# Changing a minibinder against a Streptomyces helicase associated domain

A tyrosine, with its broad ring and hydrogen-bonding hydroxyl, sits in a short strand of the target, a helicase associated domain-containing protein from Streptomyces. Around it lie several arginines and stretches of helix.

The target sequence, which may be one domain of the protein: ITPEAAARRRTSRIYPASPGLAHARAYATLNGHLACSKDTHHDGFALGDWLTQKRRAARQGRLSPTTAHALENLDPWWCPPWPHPWQRTYQQAKLHHHTGQDHCPTLQQWTEQQRTHWTTLHPTQQKLLSAIGIHPG

The starting minibinder, 83 residues long: SEYYIFEIGGEDFSLFMVVDENGNVYPSTKIYSPRLEPLRREFLRFVRRVERERMTFEEAAREFRKFLDELDRLLEELERAAQ

Structures and outcomes alike are computed: a model's assessment of the interface, not an experiment, settles each comparison. Every change is made in the binder, and every mutant is compared with the parent sequence, meaning the best design so far. The starting design has no reliable placement on the target.

1. With glutamine in place of Ser28 and leucine in place of Phe64, the mutant scores below the parent sequence. The changes lie in the binder's third strand and second helix. Neither design docks convincingly, so contacts cannot explain the drop.

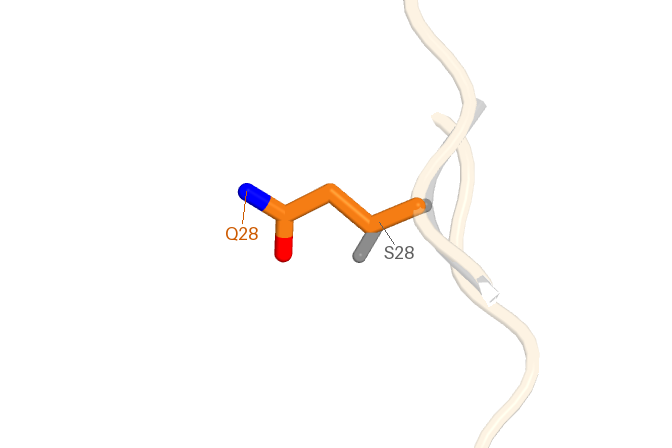
Glutamine in place of Ser28, with the old binder laid onto the new pose and no target residue near enough to draw; close-ups show old side chains gray, new ones orange and target residues blue. Dashes in these pictures mark polar contacts in a single prediction; the discussion ignores those that don't recur across predictions.

2. Threonine in place of Ile5 and asparagine in place of Val18 leave predicted affinity about level. Hydrophobic side chains in the first and second strands become polar, but the binder's placement stays uncertain. Neither change is kept.

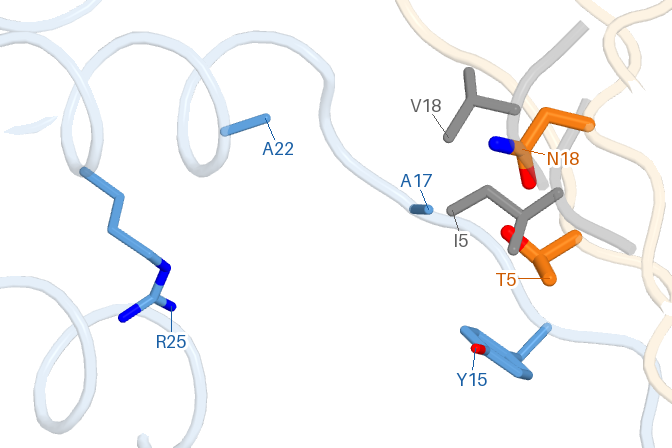
Threonine in place of Ile5 and asparagine in place of Val18, with target Tyr15, Ala17, Ala22 and Arg25.

3. Glutamine in place of Ser28 returns with tyrosine in place of Asp72, in the second helix, and predicted affinity falls. Both mutants carrying Gln28 have lost ground, which casts suspicion on it, though there are no trustworthy contacts to suggest why.

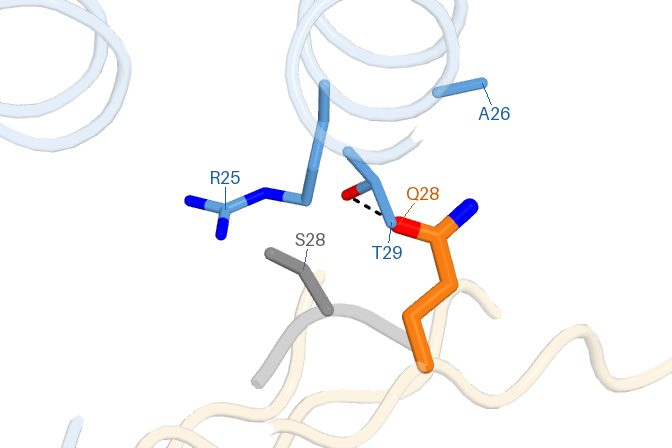
Glutamine in place of Ser28, with target Arg25, Ala26 and Thr29.

4. Aspartate in place of Glu7 and isoleucine in place of Glu79 score about the same as the parent sequence. One shortens an acid in the first strand, and the other removes a charge from the second helix. No definite binding arrangement emerges, and the starting design stays.

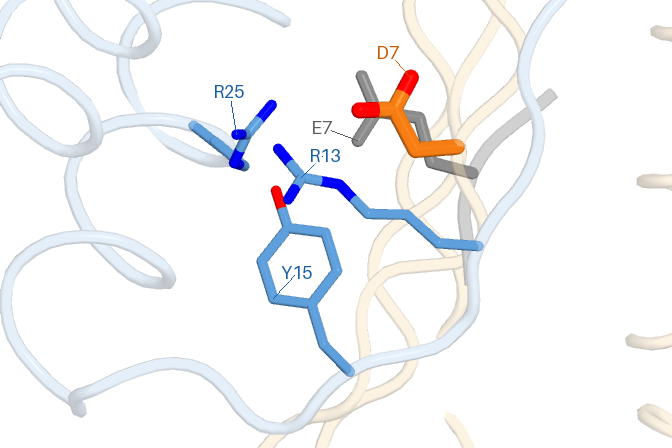
Aspartate in place of Glu7, with target Arg13, Tyr15 and Arg25.

5. With serine in place of Tyr3 and arginine in place of Lys30, predicted affinity rises sharply. The binder now has a well-defined position. Its Ser3, in a loop, makes a backbone-to-backbone hydrogen bond with target Ala17. Its Arg30, in the third strand, rests against target His69, forms a salt bridge with Glu72 and hydrogen bonds to Asn73.

Arginine's flat, branched tip offers more hydrogen bonding than lysine's amine, while a small serine may let the backbones approach. Either change could be responsible, and both enter the parent sequence.

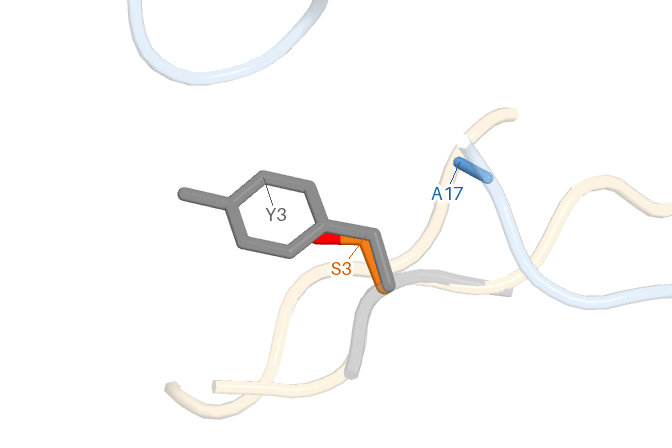
Serine in place of Tyr3, with target Ala17 and the old binder laid onto the new pose.

6. Glutamine in place of Phe6 and aspartate in place of Tyr26 put the mutant far below the parent sequence. Before, these strand residues lay against the target, Phe6 on its Ile14 and Tyr26 on its Arg25. With polar replacements the binder no longer docks reliably, suggesting that one or both rings help seat it.

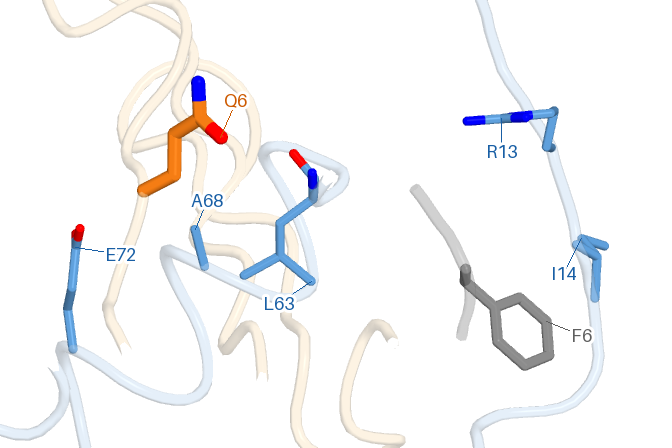
Glutamine in place of Phe6, laid onto the earlier pose, with target Arg13, Ile14, Leu63, Ala68 and Glu72.

7. Asparagine in place of Phe13 comes with leucine in place of Phe57, and predicted affinity falls steeply. Binder position 13 only grazes target Arg10 with either side chain. In the second helix, Phe57 leaned on target Ile14, a contact the smaller leucine does not hold.

The strand pairing also alters: binder Gly9 loses its backbone bond to target Thr11, while binder Ile8 gains backbone bonding to target Ser12. The lost rings may have supported the binder's fold as well as its interface.

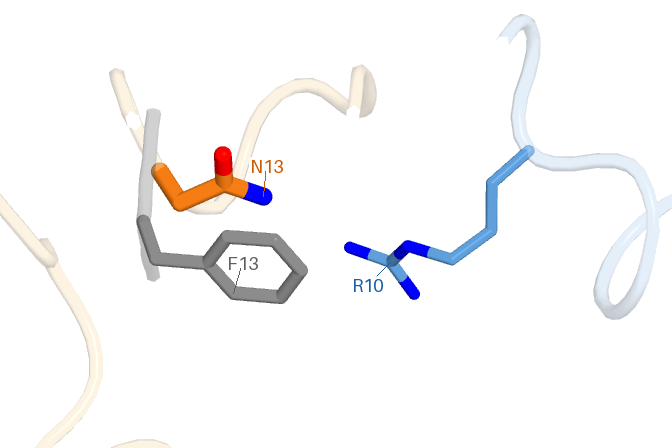
Asparagine in place of Phe13, with target Arg10.

8. A mutant with glutamate in place of both Gly9 and Arg30 scores far below the parent sequence. Binder Glu9 keeps the backbone bond to target Thr11, but Glu30 holds none of the arginine's contacts, and binder Ser28 loses its hydrogen bond to target Asn73. Repulsion between Glu30 and target Glu72 is a plausible contributor.

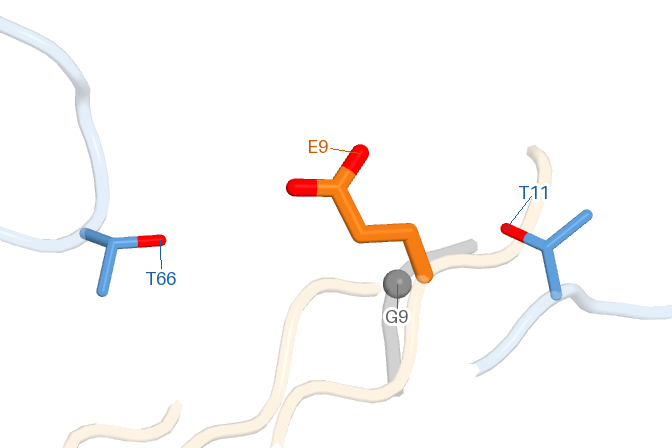
Glutamate in place of Gly9, with target Thr11 and Thr66.

9. Lysine in place of Arg30 and isoleucine in place of Val47 bring a large fall in predicted affinity. The lysine still lies against target His69 but lacks the links to Glu72 and Asn73. Binder position 47, in the first helix, has no lasting target contact either way. Positive charge alone seems insufficient at position 30, although the isoleucine could also disturb the fold.

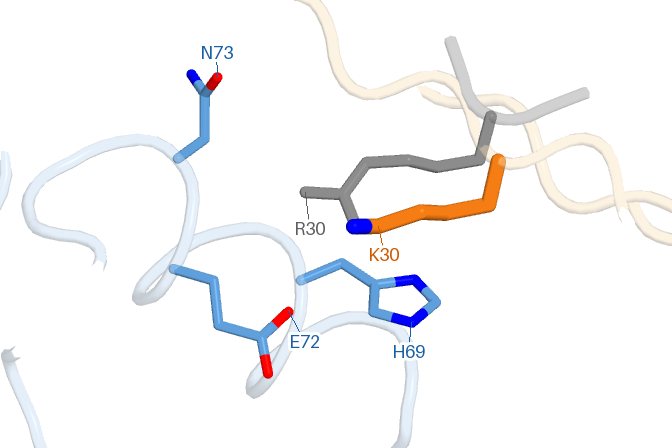
Lysine in place of Arg30, with target His69, Glu72 and Asn73.

10. With tryptophan in place of Tyr4 and aspartate in place of Glu79, the mutant scores above the parent sequence. In the first strand, Trp4 covers target Tyr15 and Pro16 as the tyrosine did, perhaps more fully with its larger ring system. In the second helix, Asp79 forms a salt bridge with target Arg9, where the glutamate had no consistent partner. Their contributions cannot be separated, and both are carried forward.

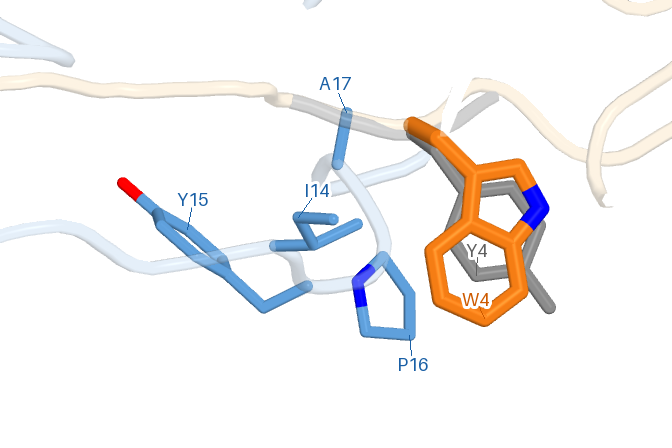
Tryptophan in place of Tyr4, with target Ile14, Tyr15, Pro16 and Ala17.

11. Aspartate in place of Gly9 and tyrosine in place of Leu75 send predicted affinity far down. The backbone bond to target Thr11 survives, but the leucine's faint touch on target Arg10 disappears, as does the bond from binder Arg30 to target Asn73. These modest losses explain little; the strand may also need glycine's small size or flexibility.

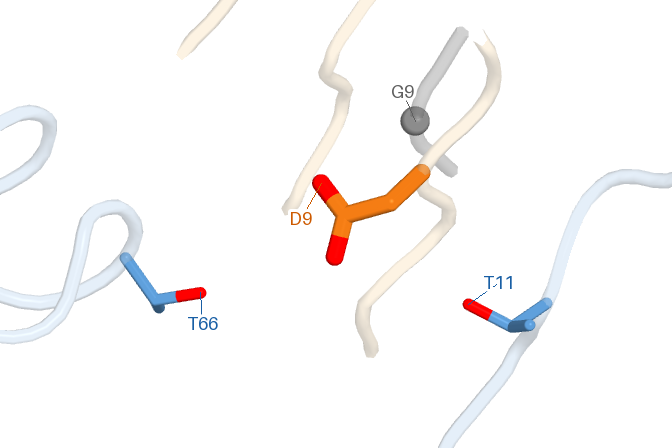
Aspartate in place of Gly9, with target Thr11 and Thr66.

12. Two loop changes, asparagine in place of Glu2 and glutamate in place of Tyr32, score far below the parent sequence. Position 2 has no stable target contact before or after. Position 32 stops brushing target His69, and binder Arg30 loses its bond to target Asn73. New contacts with target Arg9 and Arg10 appear elsewhere, so the size of the drop is hard to explain.

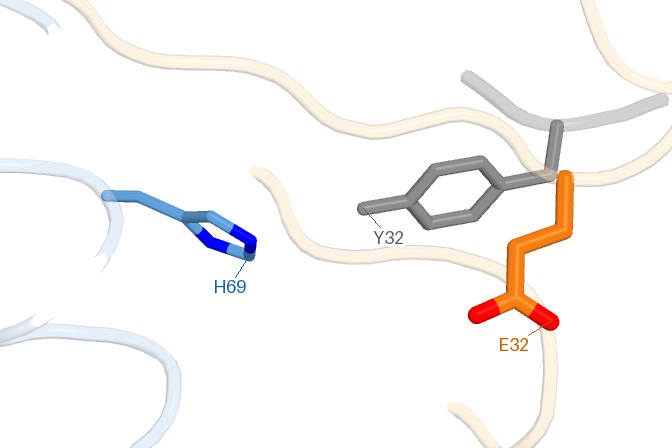
Glutamate in place of Tyr32, with target His69.

13. When aspartate in place of Gly9 is paired with lysine in place of Arg30, predicted affinity falls heavily. Binder Asp9 retains the backbone bond to target Thr11, while Lys30 manages only a glancing contact with target Glu72. Lysine again fails to reproduce the arginine's network, but each change has appeared in another losing mutant, so either may contribute.

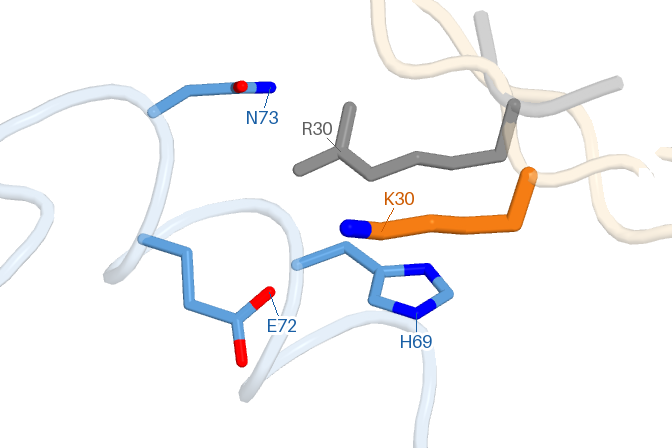
Lysine in place of Arg30, with target His69, Glu72 and Asn73.

14. Methionine in place of Glu7 and phenylalanine in place of Arg35 leave the mutant far below the parent sequence. Binder Glu7 made a salt bridge with target Arg13 and hydrogen bonds to Tyr15 and Thr66. Methionine keeps the backbone bond and packing with Arg13, but has no carboxylate for those polar links. In the first helix, Phe35 removes a positive charge close to target Arg9, yet any relief is apparently outweighed.

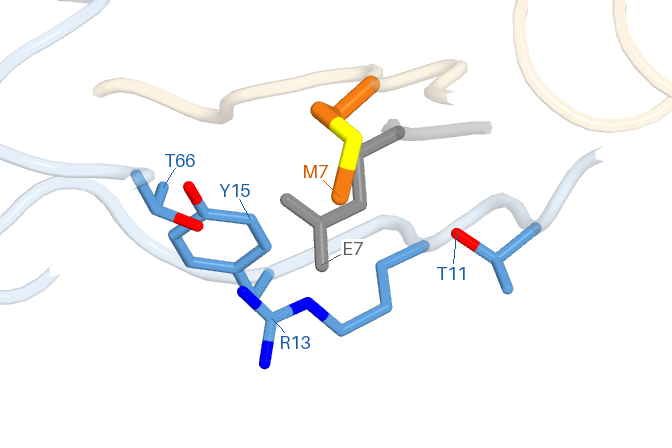
Methionine in place of Glu7, with target Thr11, Arg13, Tyr15 and Thr66.

15. With aspartate in place of Glu7 and lysine in place of Arg35, predicted affinity falls a long way. Binder Asp7 still bonds to target Arg13 and Thr66 but loses contact with Tyr15, suggesting that glutamate's extra reach matters. Lys35 has no regular target partner, and binder Ser28 and Arg30 both release target Asn73. The same aspartate appeared without penalty in mutant 4, perhaps because there was then no settled interface to damage.

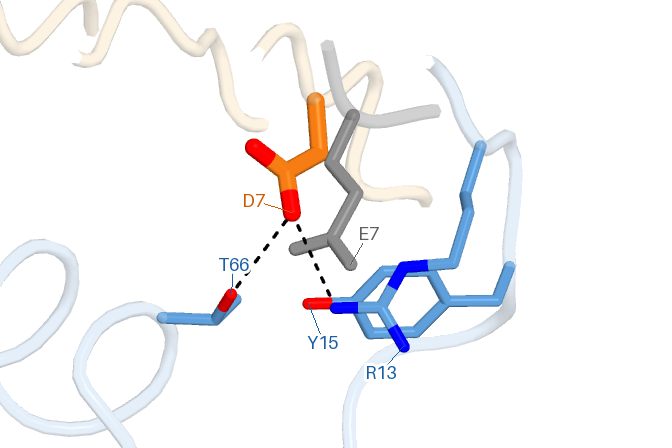
Aspartate in place of Glu7, with target Arg13, Tyr15 and Thr66.

16. Proline in place of Arg30 and methionine in place of Leu75 score far below the parent sequence. The binder shifts: its Pro30 meets target Asp43 and its Met75 skims target Ala7, while its Ile5 and Phe16 leave target Thr66 for Ala22. Proline cannot supply arginine's polar bonds and, lacking a backbone NH, may also distort the strand.

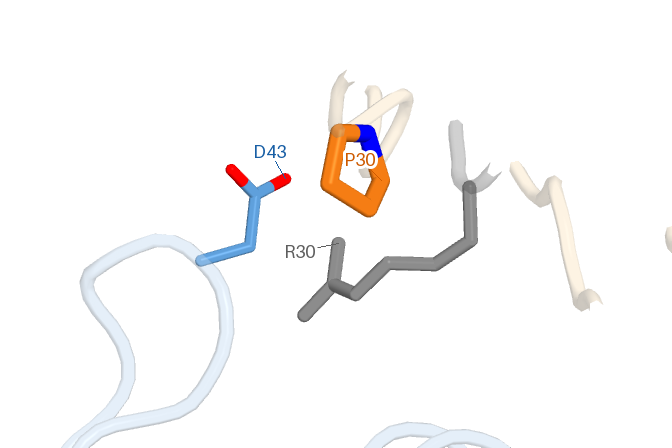
Proline in place of Arg30, with target Asp43 and the old binder laid onto the new pose.

17. Valine in place of Pro27 and histidine in place of Arg65 make predicted affinity fall sharply. A light touch on target Asn73 vanishes from the third strand, and one on target Ile14 appears in the second helix. The cost may be indirect, since binder Phe16 leaves target Thr66, and binder Ser28 and Arg30 lose their bonds to Asn73.

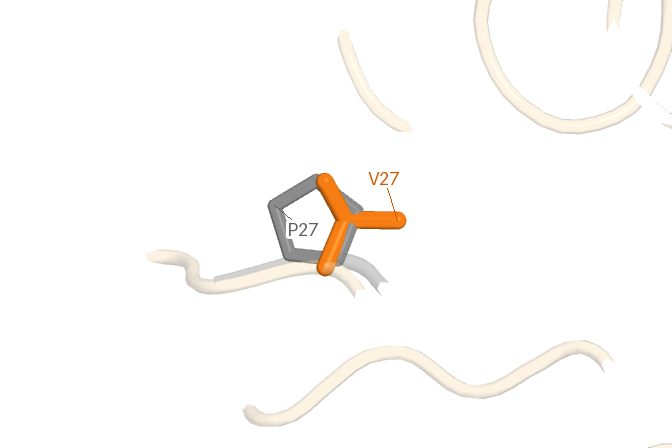
Valine in place of Pro27, with the old binder laid onto the new pose and no target residue near enough to draw.

The best design is mutant 10, which scores far above the start and carries Ser3, Trp4, Arg30 and Asp79.

Its sequence: SESWIFEIGGEDFSLFMVVDENGNVYPSTRIYSPRLEPLRREFLRFVRRVERERMTFEEAAREFRKFLDELDRLLEELDRAAQ

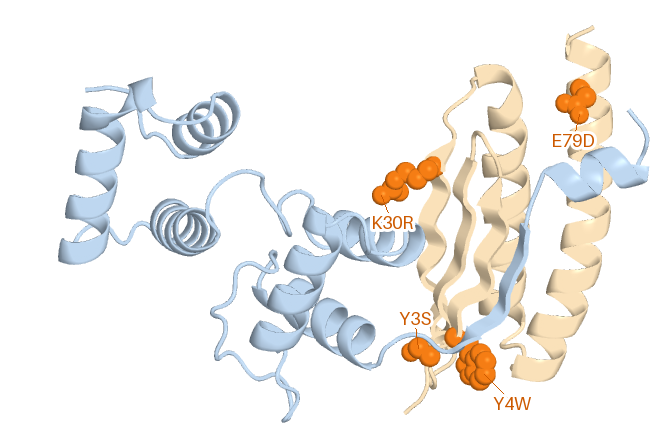
The final complex, with the target pale blue, the binder pale orange and side chains that differ from the start as orange spheres.

The predictions favor a binder that pairs its backbone with the target's strand, using binder positions 3, 5, 7 and 9 against target Ala17, Tyr15, Arg13 and Thr11. Along that stretch they favor a small residue at 3, a large aromatic at 4, glycine at 9, and glutamate at 7, which reaches target Arg13, Tyr15 and Thr66 together. Hydrophobic side chains flank the pairing: binder Phe6, Phe57 and Phe64 gather around target Ile14, and binder Ile5 and Phe16 cover target Thr66.

On the target's helices, the favored arrangement has binder Arg30 engaging His69, Glu72 and Asn73, supported by binder Ser28, with the ring of binder Tyr26 on target Arg25. Acids at binder positions 72 and 79 complement target Arg10 and Arg9.

Because the changes came in pairs, each single-position preference is an inference. With that caution, the predictions argue against replacing the binder's Arg30, shortening or neutralizing its Glu7, putting an acid at its position 9, or trading its interface rings for smaller or polar side chains.